A tryptophan sitting on a lysine-rich helix is the most distinctive residue of the site on this target, a bacterial Lcl C-terminal domain-containing protein. The binder is a nanobody, with residues numbered sequentially along each chain. All the structures and binding effects described here are computed, and none is measured.

Target sequence: MIKAILTLTLTAVVSSAWFVPSFGSYGSDSTNIDTNYVRDDKQEVVIDNKNHKMFYDSKPTKRMHFIKAWSYCQKMDYLGKIDWRVPTKDESRDLLELSRSNVKSKHAFKNVDRERYWTSTEFRDGIDGWYVDFDLGRYSTEEFTKLYRVICVRDSKD

Starting nanobody: DVQLVESGGGLVQPGGSLRLSCAASGRTSRIDIMGWFRQAPGKEREFIGAIRVEGGRPYYALSEKGRFTISRDNSKNTLYLQMNSLRPEDTAVYYCAAIADSDDEEESSVEYWGQGTLVTVSS

Computed backbone of the complex, before any changes:
């Protein structure tokens, strides 16, 4: 009895390194959880409850041409839904969470890579498209011929 | 292993109409999308629009102003571009393109291009 108590005390002290009171010195990840985004782990989708959107989050896509991304999402038949599409620049920008130290997506996403993802929004009509970069936490434009991933989205009815 | 051949280009007066065709041949079973691009001298290649081989509404670039219509005849593996109300600034080489599914582990598509057909709009 006494030996077990002393062992637990020493183990608790050693394993409680996370309780050392120090601000900033641990490089803590100041993460903001956007509670409007909720993951359904069974169906592997993320729901945006504010804007009523559903994002596919089961498996990262291969990299593809801007126009192929449009066709890819249009062809998606997932959860018996066939109204999948490429998110707009604004919808994709809203998926960023800049406070994260690794992949800079909203916390609800589990399967977003630290890569560039196409949006449906053109910049120079017919030449460039907008993308979101979940590695750097930014969005910019690139020629249609570059090969990026995509996250498909649909309007959810709740 | 996919060949795309454009035809129907030529000289036309401003305000005129022209219909371009693009015949696809070879290993066409993997083609997902066919589309039109154009390139005027000294300018970047510009996307006009595309259509899925499976069917559905075409996708048009935002710069498209309703003068051009894309269609496809599935029975002939032929893509069309109907151009109306043509203007001198529509003078360009018009290219047919196809995007096919790829077996590559990381890249899902392969692009094929035709040789282009010249459209000249001049009075």
């Amino acid at each position: 009895m006494i030996k077990a108590i002393l062992t637990l005390t020493l183990t608790a002290v050693v394993s409680s390194a996370w309780f050392v009171p120090s601000f900033g010195s641990y490089g803590s990840d100041s993460t903001n959880i956007d509670t409007n985004y909720v993951r359904d782990d069974k169906q592997e989708v993320v729901i945006d409850n504010k804007n009523h959107k559903m994002f596919y989050d089961s498996k990262p896509t291969k990299r593809m041409h801007f126009i192929k991304a449009w066709s890819y999402c249009q062809k998606m038949d997932y959860l018996g839904k066939i109204d999948w599409r490429v998110p707009t620049k604004d919808e994709s920008r809203d998926l960023l969470e800049l406070s994260r130290s690794n992949v800079k997506s909203k916390h609800a996403f589990k399967n977003v890579d630290r890569e560039r993802y196409w949006t449906s929004t053109e910049f120079r009509d017919g030449i460039d498209g907008w993308y979101v970069d979940f590695d750097l936490g930014r969005y910019s434009t690139e020629e249609f011929t570059k090969l990026y991933r995509v996250i498909c989205v649909r309007d959810s009815k709740d | 292993d996919v060949q795309l051949v454009e035809s129907g280009g030529g000289l036309v007066q401003p305000g005129g109409s022209l219909r371009l065709s693009c015949a696809a041949s070879g290993r066409t079973s993997r083609i997902d999308i066919m589309g039109w691009f154009r390139q005027a001298p000294g300018k970047e290649r510009e996307f006009i629009g595309a259509i899925r081989v499976e069917g559905g509404r075409p996708y048009y670039a935002l710069s498209e102003k309703g003068r051009f219509t894309i269609s496809r005849d599935n029975s002939k593996n032929t893509l069309y571009l109907q151009m109306n109300s043509l203007r001198p600034e529509d003078t360009a080489v018009y290219y047919c393109a196809a995007i096919a599914d790829s077996d590559d582990e990381e890249e899902s598509s392969v692009e094929y291009w035709g040789q282009g057909t010249l459209v000249t709009v001049s009075s």

That tryptophan is Trp70. At the start, the binder's CDR1 and CDR2 lie against its helix, which also carries Ile67, Lys68, Ser71 and Lys75. CDR3 follows the preceding target loop, from Lys62 to His65, while the framework meets another target loop around Asp125 and Gly126. The starting nanobody is the first working design, and each edit is made on, and compared with, the working design of the moment.

What happens when I99Q puts a glutamine into CDR3? The design ranks far lower, and the edit is dropped. The binder's Ile99 rests against the target's His65 and Lys68, whereas with Gln99 the nanobody cannot be placed reliably on the target. A histidine ring and the carbon stem of a lysine both offer nonpolar surface, which probably suits a branched hydrocarbon better than a flexible amide.

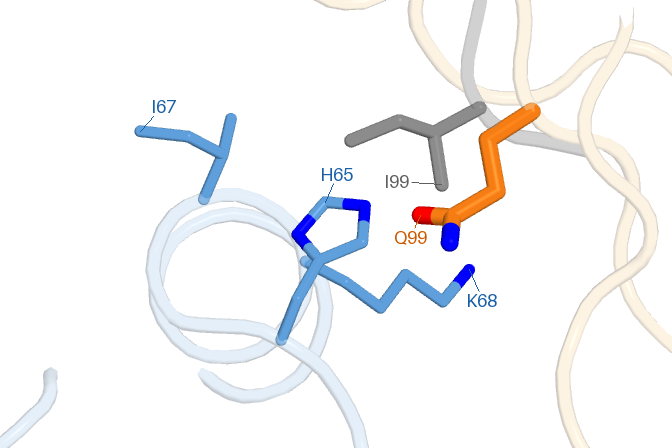
The I99Q edit, with the old side chain in gray, the new one in orange, and target residues His65, Ile67 and Lys68 in blue. The close-ups each come from a single predicted structure, whose polar contacts are dashed; the text follows the consensus of the predictions, so the two can differ.

How does S109G, which removes a small CDR3 side chain, fare? The modelled interaction gets stronger, and this becomes the working design. Ser109 lies against the target's Lys68, while Gly109 only brushes His65 and Leu147. Elsewhere, the binder's Asp101 gains a salt bridge to the target's Lys75, and its Ser102 gains a backbone hydrogen bond with Lys62. Glycine's backbone freedom may let the surrounding loop settle more favorably.

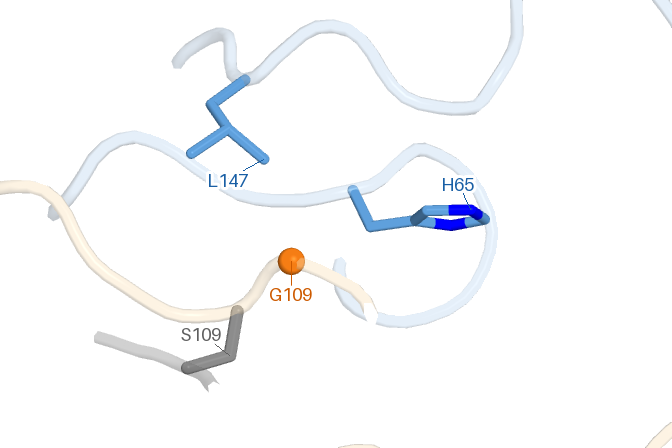
S109G near target residues His65 and Leu147, with the old binder laid onto the new pose.

What does I33Q do in CDR1? This design is expected to be a much weaker binder, so Ile33 stays. The isoleucine nestles against Ile67, Lys68 and Ser71 on the target helix, and the glutamine version has no dependable bound arrangement. A likely cause is the loss of hydrophobic contact between the binder's isoleucine and the target's.

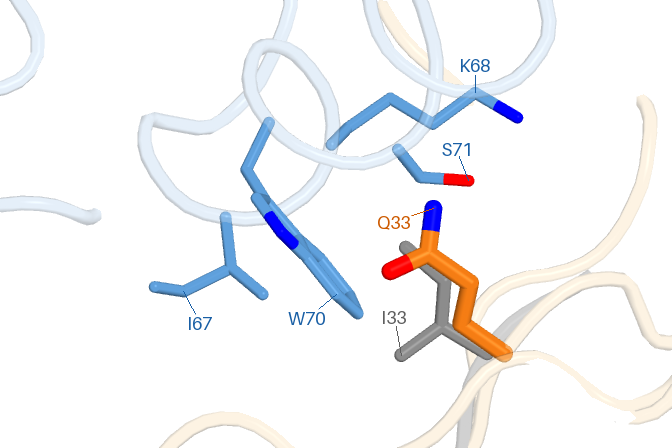
I33Q laid onto the earlier design's pose, beside target residues Ile67, Lys68, Trp70 and Ser71.

What follows when Y59F takes the hydroxyl off a CDR2 tyrosine? The design ranks lower and is set aside. Tyr59 presses against the target's Ile67 and Trp70 and hydrogen-bonds to Glu122. Phe59 still meets Trp70 and touches Phe66 in place of Ile67, but cannot make that bond. The binder's Ile99 picks up contact with Ile67, which apparently does not make up for the missing hydroxyl.

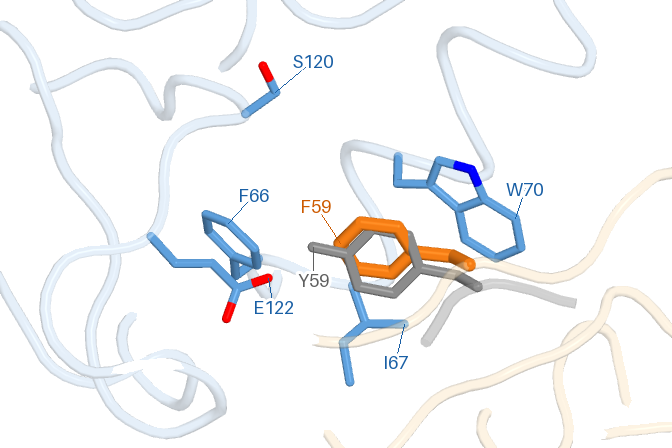
Y59F among target residues Phe66, Ile67, Trp70, Ser120 and Glu122.

How does neutralizing a CDR3 charge with E106Q affect the design? Its rank is about the same, and the working design keeps Glu106. The glutamate forms a salt bridge with the target's Arg63, whereas Gln106 merely grazes Lys62. The binder also loses Arg52's hydrogen bond to Gln74 and Ser63's contact with Asp125. These interactions seem to add little on balance, as is common for polar contacts that compete with water.

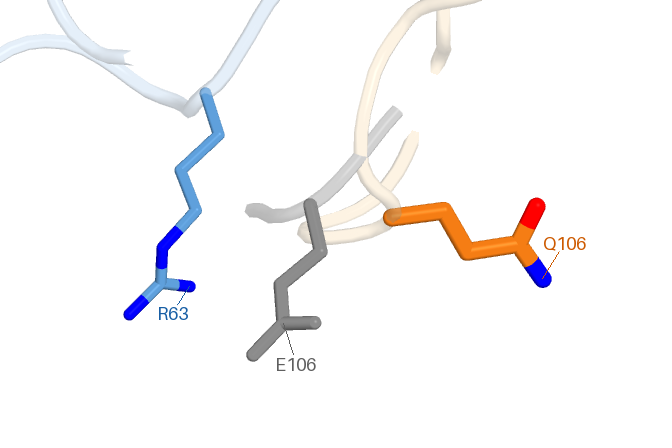
E106Q beside the target's Arg63.

What about D104G, which removes a nearby acidic side chain? The modelled interaction gets weaker, and the edit is not kept. Asp104 and Gly104 both make a backbone hydrogen bond with the target's Lys62, so the local contact does not explain the result. The binder's Ser102 loses its own bond to Lys62, although its Glu44 is also relieved of a like-charge approach to the target's Glu143. Perhaps aspartate steadies the loop, or its charge suits this basic stretch of the target.

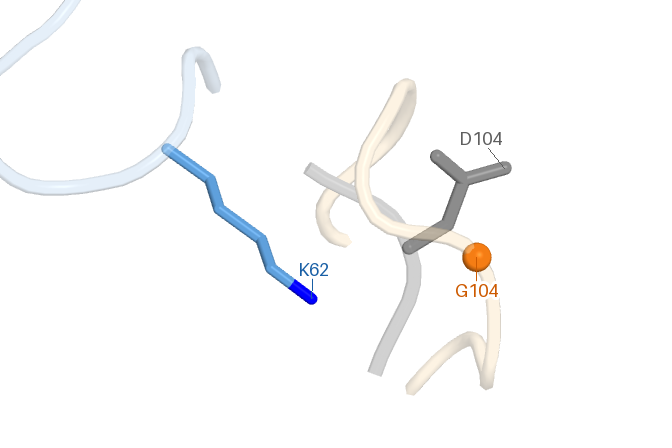
D104G beside the target's Lys62.

How does an aromatic ring in CDR3, introduced by I99Y, compare? It ranks lower, leaving Ile99 in place. Tyr99 keeps the contact with the target's His65 but gives up the one with Lys68, and the binder's Asp101 loses its salt bridge to Lys75. New links from the binder's Leu62 to Glu122 and from its Glu106 to Arg149 do not offset this. The ring plausibly supplies some of the nonpolar surface that glutamine lacks, in a shape that fits less well than isoleucine.

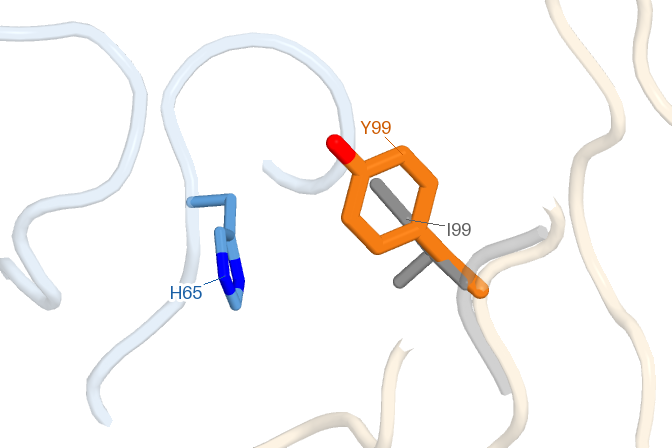
I99Y at the target's His65, with the old binder laid onto the new pose.

What comes of placing histidine against the helix with I33H? The modelled interaction gets much weaker, and the working design is unchanged. Where Ile33 fits against the target's Ile67, Lys68 and Ser71, His33 leaves the complex without a trustworthy geometry. A flat, polar ring appears to be a poor substitute for a compact aliphatic group.

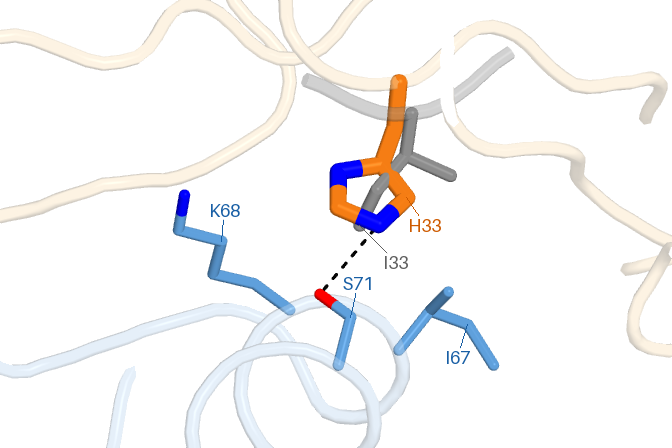
I33H with target residues Ile67, Lys68 and Ser71.

And what of I33W, a larger and more hydrophobic ring at the same position? This design ranks far lower and is discarded. The isoleucine's contacts with the target's Ile67, Lys68 and Ser71 again give way to an uncertain placement of the nanobody. Taken with glutamine and histidine, tryptophan suggests that size and shape matter here as well as hydrophobicity.

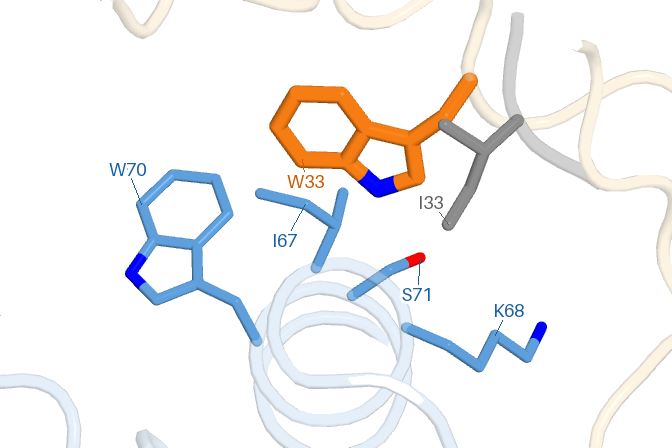
I33W with target residues Ile67, Lys68, Trp70 and Ser71.

What is the effect of adding a negative charge to CDR3 with S108E? The result is expected to be a stronger binder and takes over as the working design. Before this edit, Ser108 only skims the target's Arg63, Met64, His65, Lys68 and Leu147. Glu108 lies against Lys62, Met64 and Lys68, forms a salt bridge with Lys62, and makes a backbone-to-backbone hydrogen bond with Arg63. The binder's Ser102 loses its bond to Lys62, but the closer seating of the loop seems to outweigh that. Charge, packing and backbone pairing change together, so their shares are unclear.

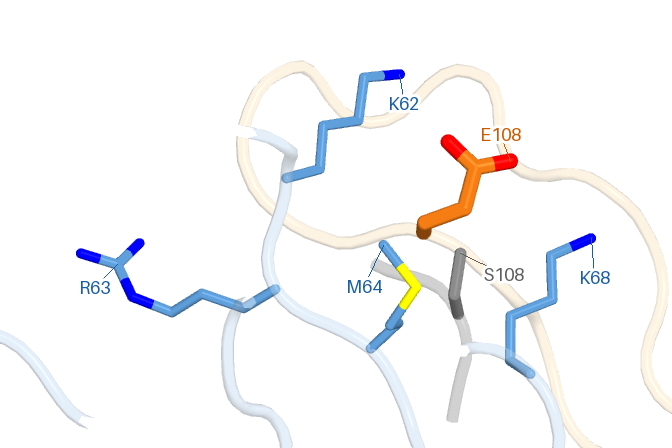
S108E among target residues Lys62, Arg63, Met64 and Lys68.

How does the design respond when P58T replaces a proline in CDR2? It ranks far lower, so Pro58 is retained. The proline has no lasting contact with the target, yet the threonine version cannot be positioned with any certainty. Direct contacts offer no explanation. Proline restricts the backbone, and it may hold the neighboring Tyr59 in position against the target helix.

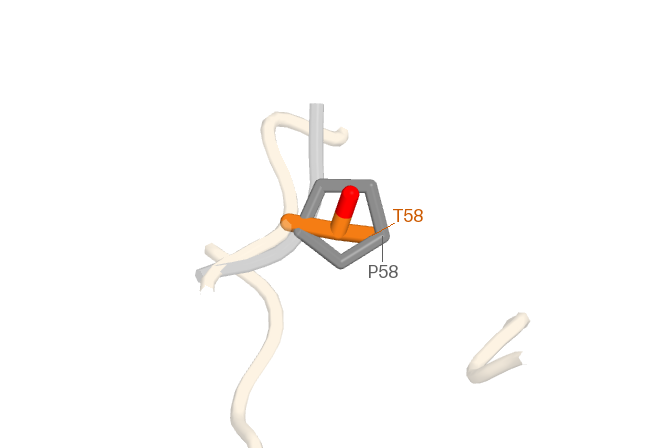
P58T laid onto the earlier design's pose, with no target residue near enough to be drawn.

What does R57S do, one residue earlier in CDR2? The modelled interaction is essentially unchanged, and the working design stays as it is. Arg57 and Ser57 each make only glancing contact with the target's Trp70. Neither arginine's length nor its charge appears to contribute much here.

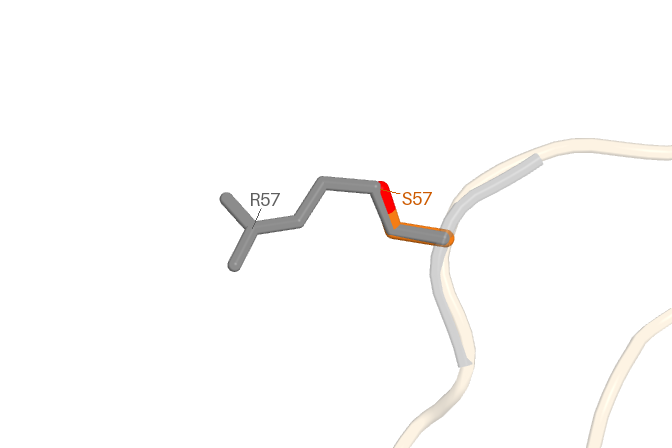
R57S, with no target residue near enough to be drawn.

What happens when E111L trades a CDR3 acid for a hydrocarbon? The design ranks higher, and the edit is carried forward. Glu111 both touches and hydrogen-bonds to the target's His65, while Leu111 simply rests against it. The binder's Glu108 gains contact with Tyr72 and loses its salt bridge to Lys62, and its Arg52 no longer leans on Gln74. Leucine may cover the histidine without the cost of drawing a charged group out of water, which could be worth more than the hydrogen bond.

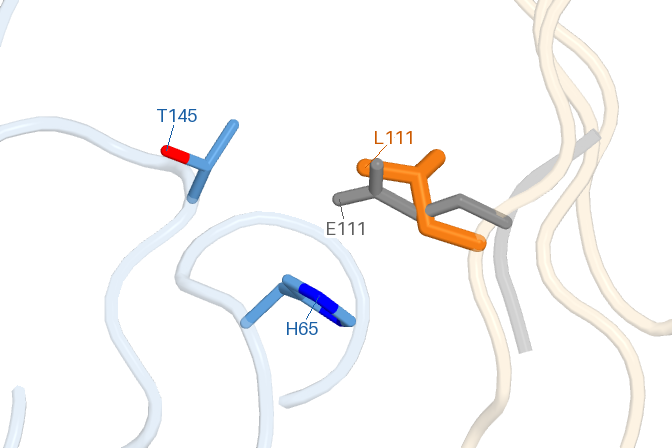
E111L with target residues His65 and Thr145.

How does removing a CDR3 side chain with E108G turn out? The rank hardly moves, and Glu108 remains in the working design. Gly108 gives up the glutamate's contacts with the target's Lys62, Met64, Lys68 and Tyr72 but keeps the backbone pairing with Arg63. Meanwhile, the binder's Ser102 regains its bond to Lys62, and its Glu106 forms a salt bridge with Arg149. These gains may compensate, or the important feature may be the backbone pairing, which glutamate and glycine share and which serine lacks just before S108E.

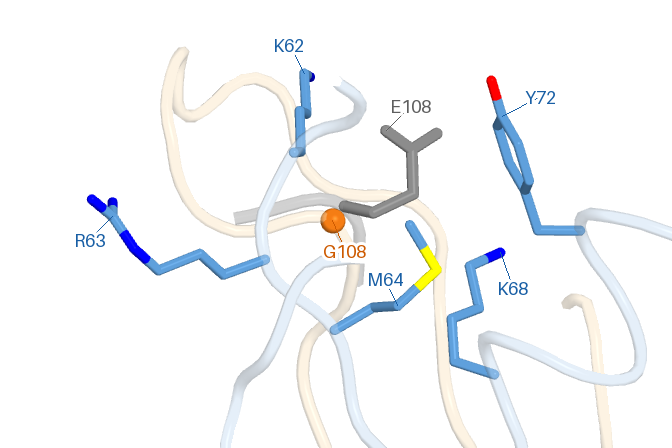
E108G among target residues Lys62, Arg63, Met64, Lys68 and Tyr72.

What results from I99E, which places an acid beside the target's Lys68? The design is expected to be a far weaker binder and is not adopted. Like isoleucine, Glu99 touches His65 and Lys68, but it forms no salt bridge. The binder's Glu108 loses contact with Met64 and Tyr72, even as it pairs with Lys62 and Glu106 pairs with Arg149. Placing an unpaired charge where nonpolar packing is preferred would account for the drop, in line with the glutamine and tyrosine results.

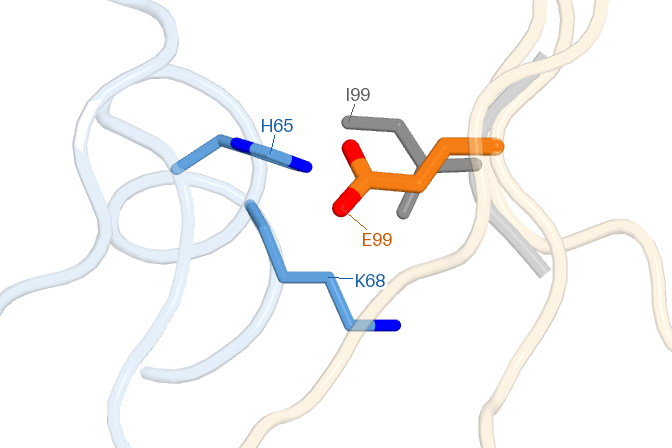
I99E with target residues His65 and Lys68.

The best design overall combines S109G, S108E and E111L. It ranks far higher than the start, and its interface is predicted with confidence.

Final nanobody: DVQLVESGGGLVQPGGSLRLSCAASGRTSRIDIMGWFRQAPGKEREFIGAIRVEGGRPYYALSEKGRFTISRDNSKNTLYLQMNSLRPEDTAVYYCAAIADSDDEEEEGVLYWGQGTLVTVSS

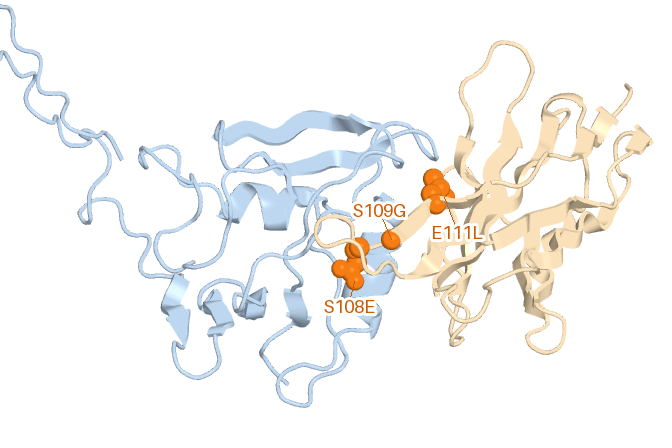
The whole final complex, with the target in pale blue, the binder in pale orange, and the side chains that differ from the start as orange spheres.

Against this target, the predictions favor aliphatic side chains on the patch formed by His65, Ile67 and Lys68: isoleucine at binder positions 33 and 99, and leucine at 111. Beside the target's Trp70, they favor a tyrosine at 59 whose hydroxyl reaches Glu122, with proline just before it. In CDR3 they prefer glycine to serine at 109 and aspartate to glycine at 104, while position 108 accepts glutamate or glycine, each pairing its backbone with the target's Arg63. The final model also has the binder's Asp32 and Asp101 bridging to Lys68 and Lys75, and its Phe47 against Ile67, Gly126 and Phe144, although no edit tests those positions.

The charges at binder positions 57 and 106 can each be removed with little predicted effect. What the predictions disfavor is a polar or bulky aromatic residue at 33 or 99, an acid at 99, the loss of the Tyr59 hydroxyl, and the exchange of Pro58 for threonine, even though that proline makes no steady contact with the target.